Side-chain swaps in a minibinder against a Bacteroidales ferric uptake regulation protein

The target was the ferric uptake regulation protein from Bacteroidales.

Target sequence: MQEKEVYDYLTAHGVKASVQRVAVMQYLLQQMGHPTVDEIYQALVDHIPTLSKTTVYNTLRLLMEHGVVRMLTIDGKNANFDGVTEPHAHFLCHQCGRIFNIESPSELLAAPPTAPQGFAIETADLYYRGVCPDCLAKQDT

Starting binder sequence: QLYRVTASYDDRRGEVDVRIEQLINGRWLEHPADELDDEQRAANRNFARRLGVRLDLRRGDSLTRVVTQ

This is the structural model for those sequences.
């Protein structure tokens, strides 16, 4: 997605564009992984010299508040971030550490038929863990 | 890359306040648009200096420069 398309996307979701907001969102939309704050910072700091890790984190919080970014807790050490907000599952390969998008049946991601009494359920996550196809292929060689 | 640097003296903090904008696809976008902390304010001043903008402003002074990097 080009910068103009990202600008329009953010504007449509009520986010006032800035250099770092456009850059963070574009990075999340164009790359295959699910980066951490540190990975986003390292990818962008050479091109946005005024960038700090605090700015990246605050930008991600704003983008989550506006529904264009999702935070993943599949890795217990660090938060990972996803620019794809449509319901889907995630897979963590414990050999290479990569996180994959997995298509999942909608009933597994649906809210429970009834919420626990007195609870308002806002999100549900489905995480798988195991070994990805690339790492399995290396085991067979 | 085209940058627009706006600088003015901030009486409350006793320092030069710097705002950086970059021209992207025909639009001036700010670096960063959010609330600035001390780290970000210093980074803006440092970047302006790397762009060749002198920040020796006095109380009541301001400037705006468009520069290329």
């Amino acid at each position: 997605m080009q910068e103009k398309e990202v600008y329009d996307y953010l504007t449509a979701h009520g986010v006032k564009a800035s250099v770092q907001r456009v850059a963070v969102m574009q990075y999340l939309l164009q790359q295959m992984g699910h980066p951490t704050v540190d990975e986003i910072y390292q990818a962008l700091v050479d091109h946005i010299p005024t960038l700090s890790k605090t700015t990246v984190y605050n930008t991600l919080r704003l983008l989550m508040e506006h529904g264009v970014v999702r935070m993943l807790t599949i890795d217990g050490k660090n938060a990972n971030f996803d620019g794809v907000t449509e319901p889907h599952a995630h897979f963590l390969c414990h050999q290479c550490g990569r996180i994959f998008n997995i298509e999942s049946p909608s009933e597994l991601l649906a809210a429970p038929p009834t919420a626990p009494q007195g609870f308002a359920i806002e999100t549900a996550d489905l995480y798988y863990r195991g070994v990805c196809p690339d790492c399995l292929a290396k085991q067979d060689t | 890359q085209l940058y627009r640097v706006t600088a003015s003296y901030d009486d409350r903090r006793g320092e030069v306040d710097v705002r950086i904008e970059q021209l992207i696809n025909g639009r001036w976008l700010e670096h960063p648009a959010d609330e600035l902390d001390d780290e970000q304010r210093a980074a803006n001043r440092n970047f302006a200096r790397r762009l060749g903008v002198r920040l020796d402003l006095r109380r009541g002074d301001s400037l705006t420069r468009v520069v290329t990097q």

All structures and outcomes were computed by structure prediction, and none was confirmed by experiment.

The first swap was p.Pro32Asp, in a binder loop where the proline grazed the target's Gln20 and Thr55. The variant was predicted to keep about the affinity of the starting design, which remained the incumbent. Asp32 hydrogen-bonded to Gln20, including through a backbone group. These exposed bonds may have only repaid the cost of stripping water from a carboxylate.

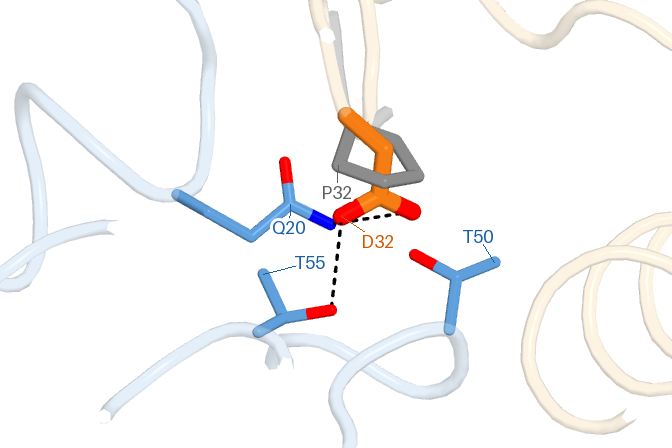
Close-up of p.Pro32Asp with target Gln20, Thr50 and Thr55, showing the old side chain in gray, the new one in orange and target residues in blue. These views use one predicted model apiece and draw its polar contacts as dashes; the text counts only contacts that most of the models share.

In the same loop, p.His31Gly removed a side chain that lay against the target's Val19 and hydrogen-bonded to its Thr50. Set against the incumbent, the variant was far inferior in predicted binding. It could not be placed reliably on the target, probably because the histidine had linked two separate target segments and glycine offered nothing to either.

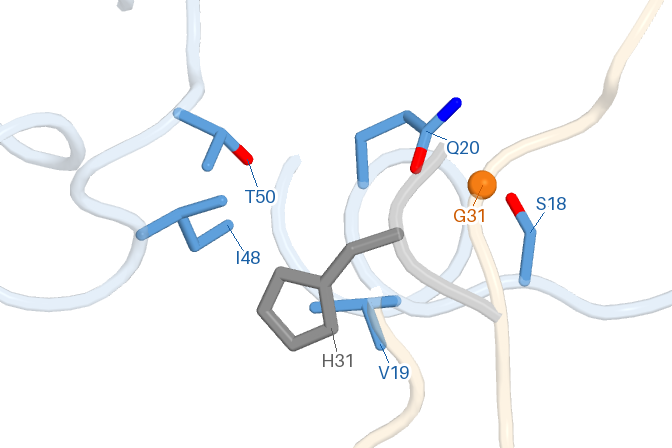
The p.His31Gly swap with target Ser18, Val19, Gln20, Ile48 and Thr50.

The p.Gln22His swap altered a residue of the binder's second strand that only brushed the target's Val19. The binder was now expected to bind much less readily, and its position on the target became uncertain. So light a contact did not explain so large a loss.

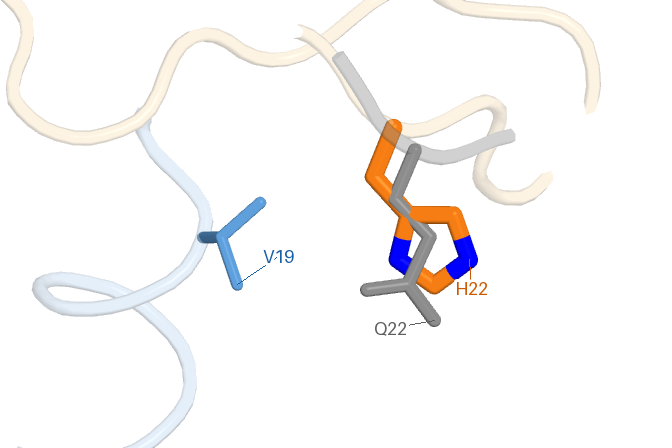
The p.Gln22His swap beside target Val19.

On the third strand, p.Arg27Phe replaced an arginine resting against the target's Tyr7. The variant was predicted to lose affinity, and no dependable complex emerged. Arginine can lay its flat, charged tip on an aromatic ring and also donate hydrogen bonds, a combination that phenylalanine presumably could not replace.

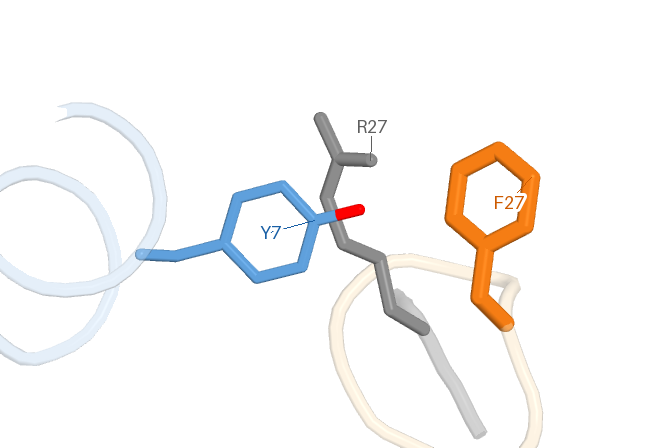
The p.Arg27Phe swap beside target Tyr7.

In the binder's first helix, p.Glu39Gln neutralized a glutamate in marginal contact with the target's Ser52 and Thr54. Modelled binding was inferior to the incumbent's, and the docking was unreliable. Since the shape hardly changed, the negative charge may have mattered.

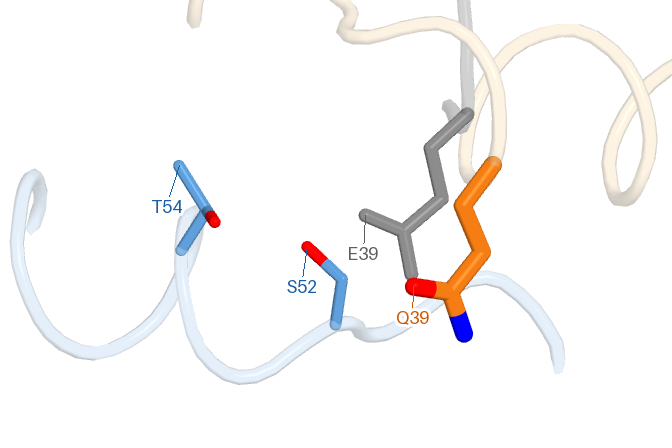
The p.Glu39Gln swap with target Ser52 and Thr54.

The p.His31Asp variant revisited the histidine that touched the target's Val19 and Thr50. It was expected to bind less readily and had no well-defined placement. Aspartate did less harm than glycine, but both results suggested that the site needed a ring able to cover a nonpolar surface while making a hydrogen bond.

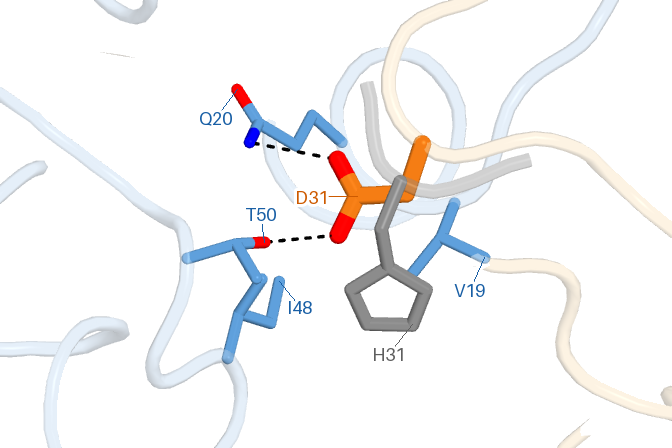
The p.His31Asp swap with target Val19, Gln20, Ile48 and Thr50.

With p.Arg27Asn, a short amide replaced the arginine lying on the target's Tyr7. Predicted affinity fell, and the binding arrangement was again uncertain. Neither an aromatic nor a small polar residue had sufficed, which pointed to arginine's reach, charge or both.

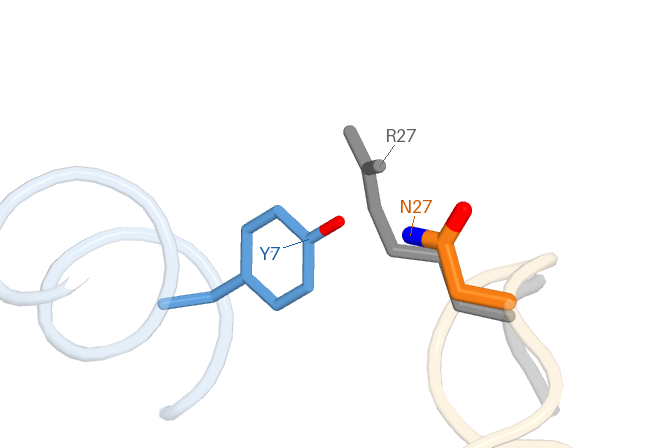
The p.Arg27Asn swap beside target Tyr7.

The p.Ala43Leu swap enlarged a first-helix residue that scarcely reached the target's Thr50. Compared with the incumbent, the variant was far superior in predicted binding, and it became the new incumbent. Leu43 settled against Thr50, while the binder's Leu29 gained contact with the target's Ala17. The leucine probably filled space that alanine had left open and seated the binder more closely.

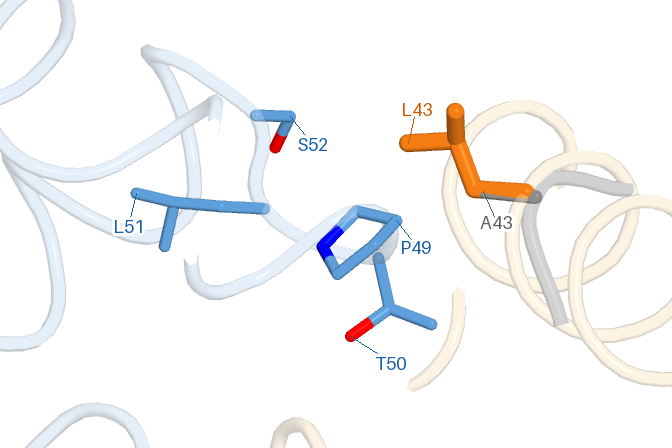
The p.Ala43Leu swap with target Pro49, Thr50, Leu51 and Ser52.

On that background, p.Leu29Trp changed a third-strand leucine nestled against the target's Tyr7, Ala17 and Ser18. The binder was expected to bind much less readily, and no trustworthy complex was obtained. The indole was probably too bulky for a site that leucine already fitted.

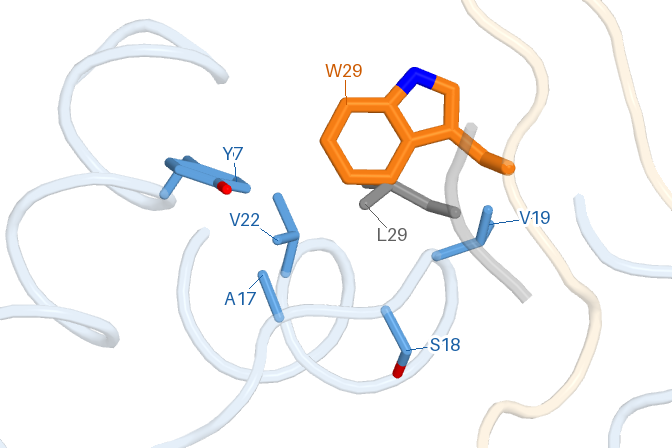
The p.Leu29Trp swap with target Tyr7, Ala17, Ser18, Val19 and Val22.

The neighboring swap, p.Glu30Pro, fell on a residue whose backbone hydrogen-bonded to that of the target's Val19. The variant was predicted to lose affinity. Pro30 kept the bond and added contact with the target's Ser18, so lost contacts were not the explanation. Proline suits strands poorly and may have strained this one.

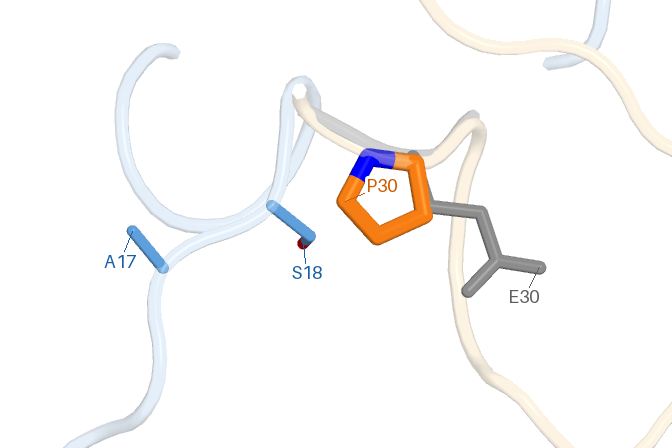
The p.Glu30Pro swap with target Ala17 and Ser18.

The p.Leu29Phe variant put a smaller aromatic than tryptophan in place of the leucine touching the target's Tyr7, Ala17 and Ser18. Its computed binding was far inferior to the incumbent's. Phe29 still met Tyr7 and Ala17 but no longer Ser18. Together, the two aromatic swaps suggested that a rigid, flat ring could not follow this surface as leucine did.

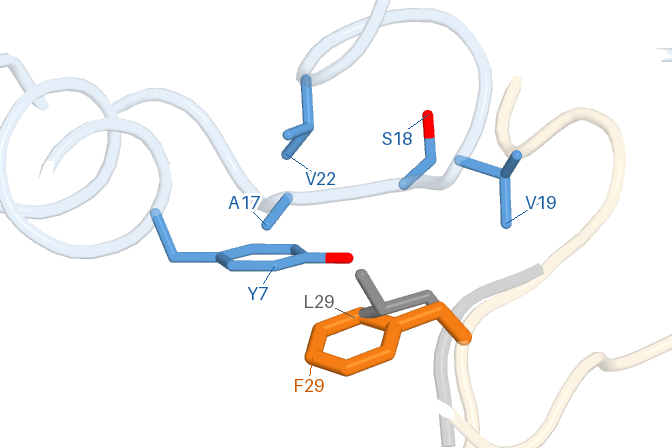
The p.Leu29Phe swap with target Tyr7, Ala17, Ser18, Val19 and Val22.

The p.Glu30Asp swap shortened the acidic residue whose backbone paired with the target's Val19. The binder was expected to bind less readily, although the backbone bond persisted. Aspartate, like proline, is less suited to strands than glutamate, so local conformation offered a possible common cause.

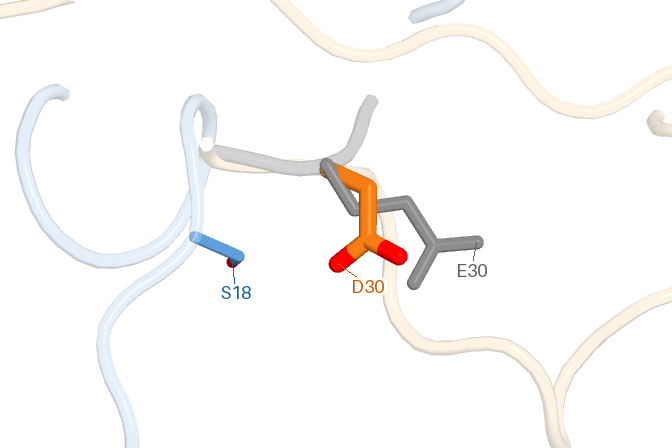
The p.Glu30Asp swap beside target Ser18.

In p.Glu39Met, a nonpolar chain replaced the glutamate skimming the target's Ser52 and Thr54. The variant was predicted to lose much affinity and could not be docked with confidence. Both replacements here had removed the charge, and the less polar fared worse, consistent with a preference for an acidic side chain that the sparse contacts did not reveal.

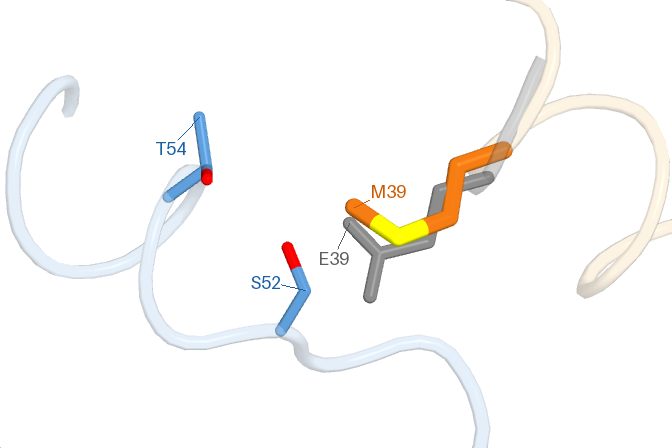
The p.Glu39Met swap with target Ser52 and Thr54.

The p.Asn44His swap changed a first-helix asparagine that lightly touched the target's Thr50. Against the incumbent, its predicted binding was superior, and it became the incumbent with both Leu43 and His44. The imidazole lay against Thr50. Meanwhile, the binder's Asp34 lost a salt bridge to the target's Arg21, and its Gln40 lost a hydrogen bond to the Thr50 backbone. Closer enclosure of Thr50 apparently outweighed those polar contacts.

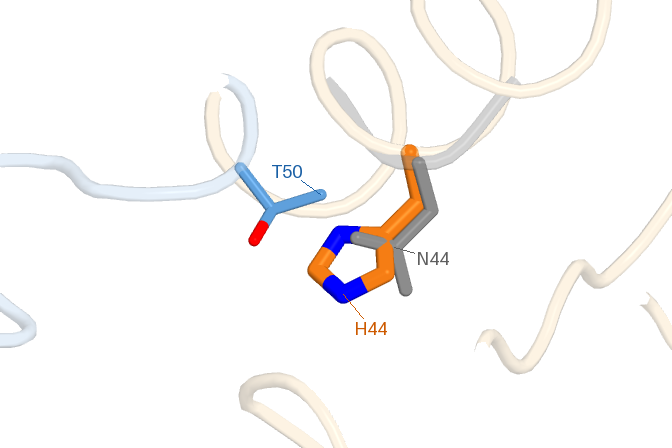
The p.Asn44His swap beside target Thr50.

On the second strand, p.Ile24Asn replaced an isoleucine that by then only grazed the target's Glu3 and Val19. The binder was expected to bind much less readily. Asn24 lay against Glu3 and hydrogen-bonded to it, and the binder's Gln22 moved into fuller contact with Val19. These gains did not account for the outcome, and the loss of a nonpolar, strand-favoring residue may have counted for more.

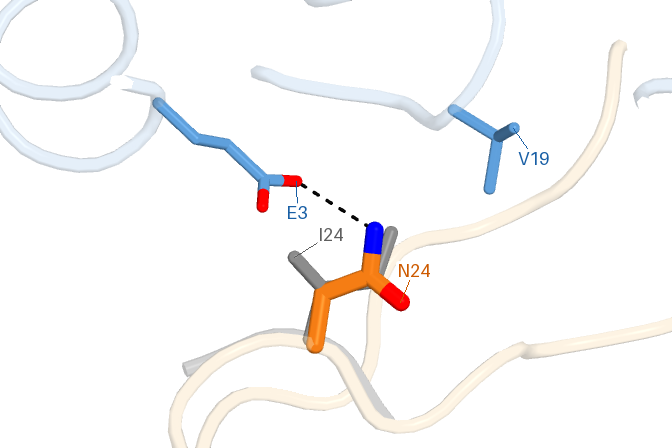
The p.Ile24Asn swap with target Glu3 and Val19.

The p.Leu43His variant exchanged the leucine resting on the target's Thr50 for a polar ring. A large loss of affinity was predicted. His43 still touched Thr50 and hydrogen-bonded to the backbone of the target's Pro49, and the salt bridge from binder Asp34 to target Arg21 returned. The added polar contacts seemed a poor substitute for leucine's nonpolar fit.

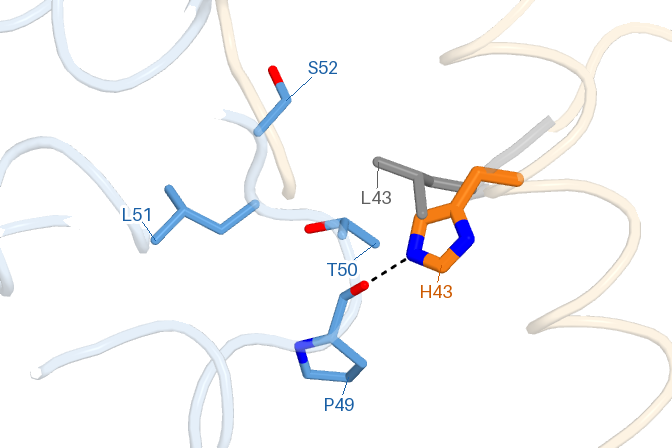
The p.Leu43His swap with target Pro49, Thr50, Leu51 and Ser52.

Farther along the helix, p.Arg50Gln changed a binder arginine in faint contact with the target's Pro49. Modelled binding was inferior to the incumbent's. Gln50 made no consistent contact with the target, although binder Asp34 again paired with target Arg21. Arginine's length or charge may have helped at this edge of the interface.

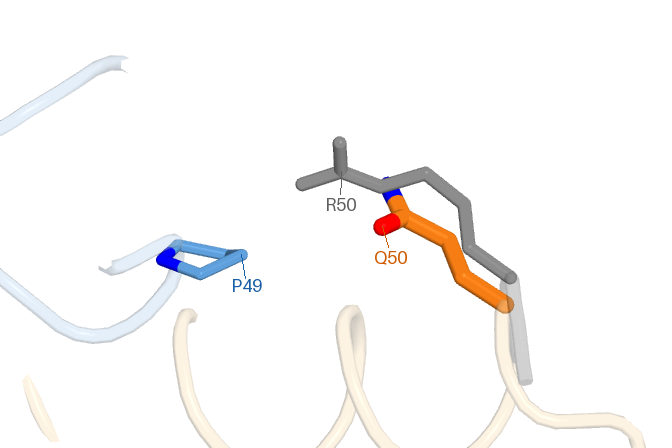
The p.Arg50Gln swap beside target Pro49.

The p.Val16Pro swap affected a second-strand residue with no lasting contact with the target. The variant was expected to bind about as before and was not carried forward. Pro16 also stayed clear of the target, which probably explained the tolerance, although this said little about the stability of the fold.

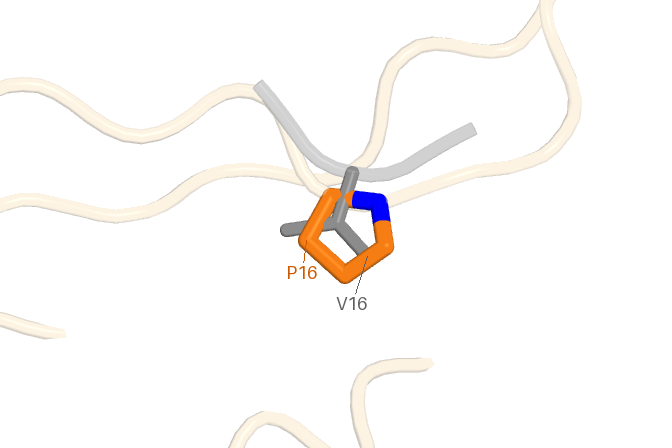
The p.Val16Pro swap, with no target residue close enough to be drawn.

In p.Leu43Ile, the leucine against the target's Thr50 gave way to its isomer. The variant was predicted to lose affinity. Ile43 kept the Thr50 contact, binder Asp34 regained its salt bridge to target Arg21, and binder Gln40 hydrogen-bonded to target Ser52. Shape thus appeared to matter as well as nonpolar character. Isoleucine branches nearer the backbone and may have fitted the site or the helix less well.

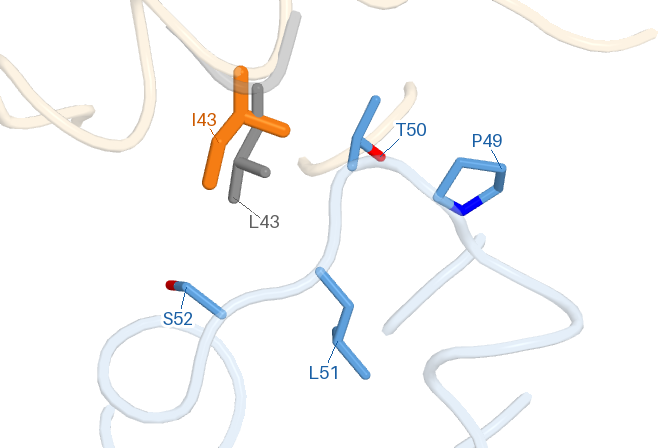
The p.Leu43Ile swap with target Pro49, Thr50, Leu51 and Ser52.

The best design overall carried p.Ala43Leu and p.Asn44His. It was predicted to bind far better than the starting design, with a confidently modelled interface.

Final binder sequence: QLYRVTASYDDRRGEVDVRIEQLINGRWLEHPADELDDEQRALHRNFARRLGVRLDLRRGDSLTRVVTQ

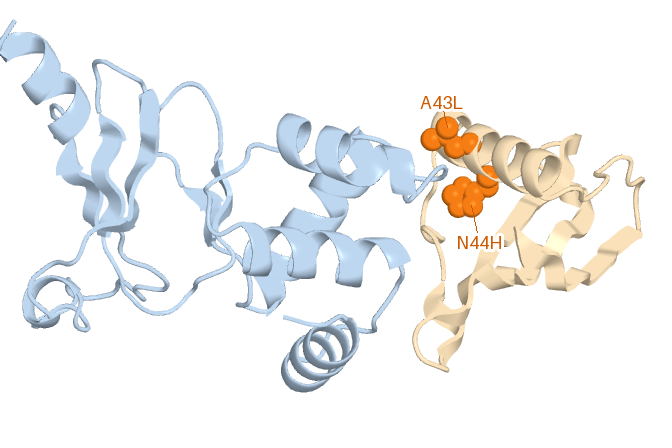
The whole final complex, with the target in pale blue, the binder in pale orange and the side chains changed by p.Ala43Leu and p.Asn44His as orange spheres.

The predictions favored a binder that closely surrounded the target's Thr50. Both improvements came there, from leucine at binder position 43, which surpassed alanine, isoleucine and histidine, and from histidine at 44. The binder's Phe47, which was never varied, covered Thr50 and Pro49, while its His31 hydrogen-bonded to Thr50 and also reached Val19. Nearby, the binder's Pro32 lay against the target's Gln20 and Thr55, and its Gln40 hydrogen-bonded to Thr55.

Along the binder's third strand, the predictions favored a long, basic arginine at 27 to rest on and hydrogen-bond to the target's Tyr7, an aliphatic leucine at 29 against Tyr7, Ala17 and Ser18, and glutamate at 30, whose backbone paired with Val19. They also favored keeping the binder's Gln22, Ile24, Glu39 and Arg50 despite their light contacts. They disfavored aromatic rings at 27 or 29, small residues at 31, proline or aspartate at 30, and loss of the charge at 39. Trading a well-fitted nonpolar side chain for extra hydrogen bonds or the salt bridge to the target's Arg21 brought no predicted benefit.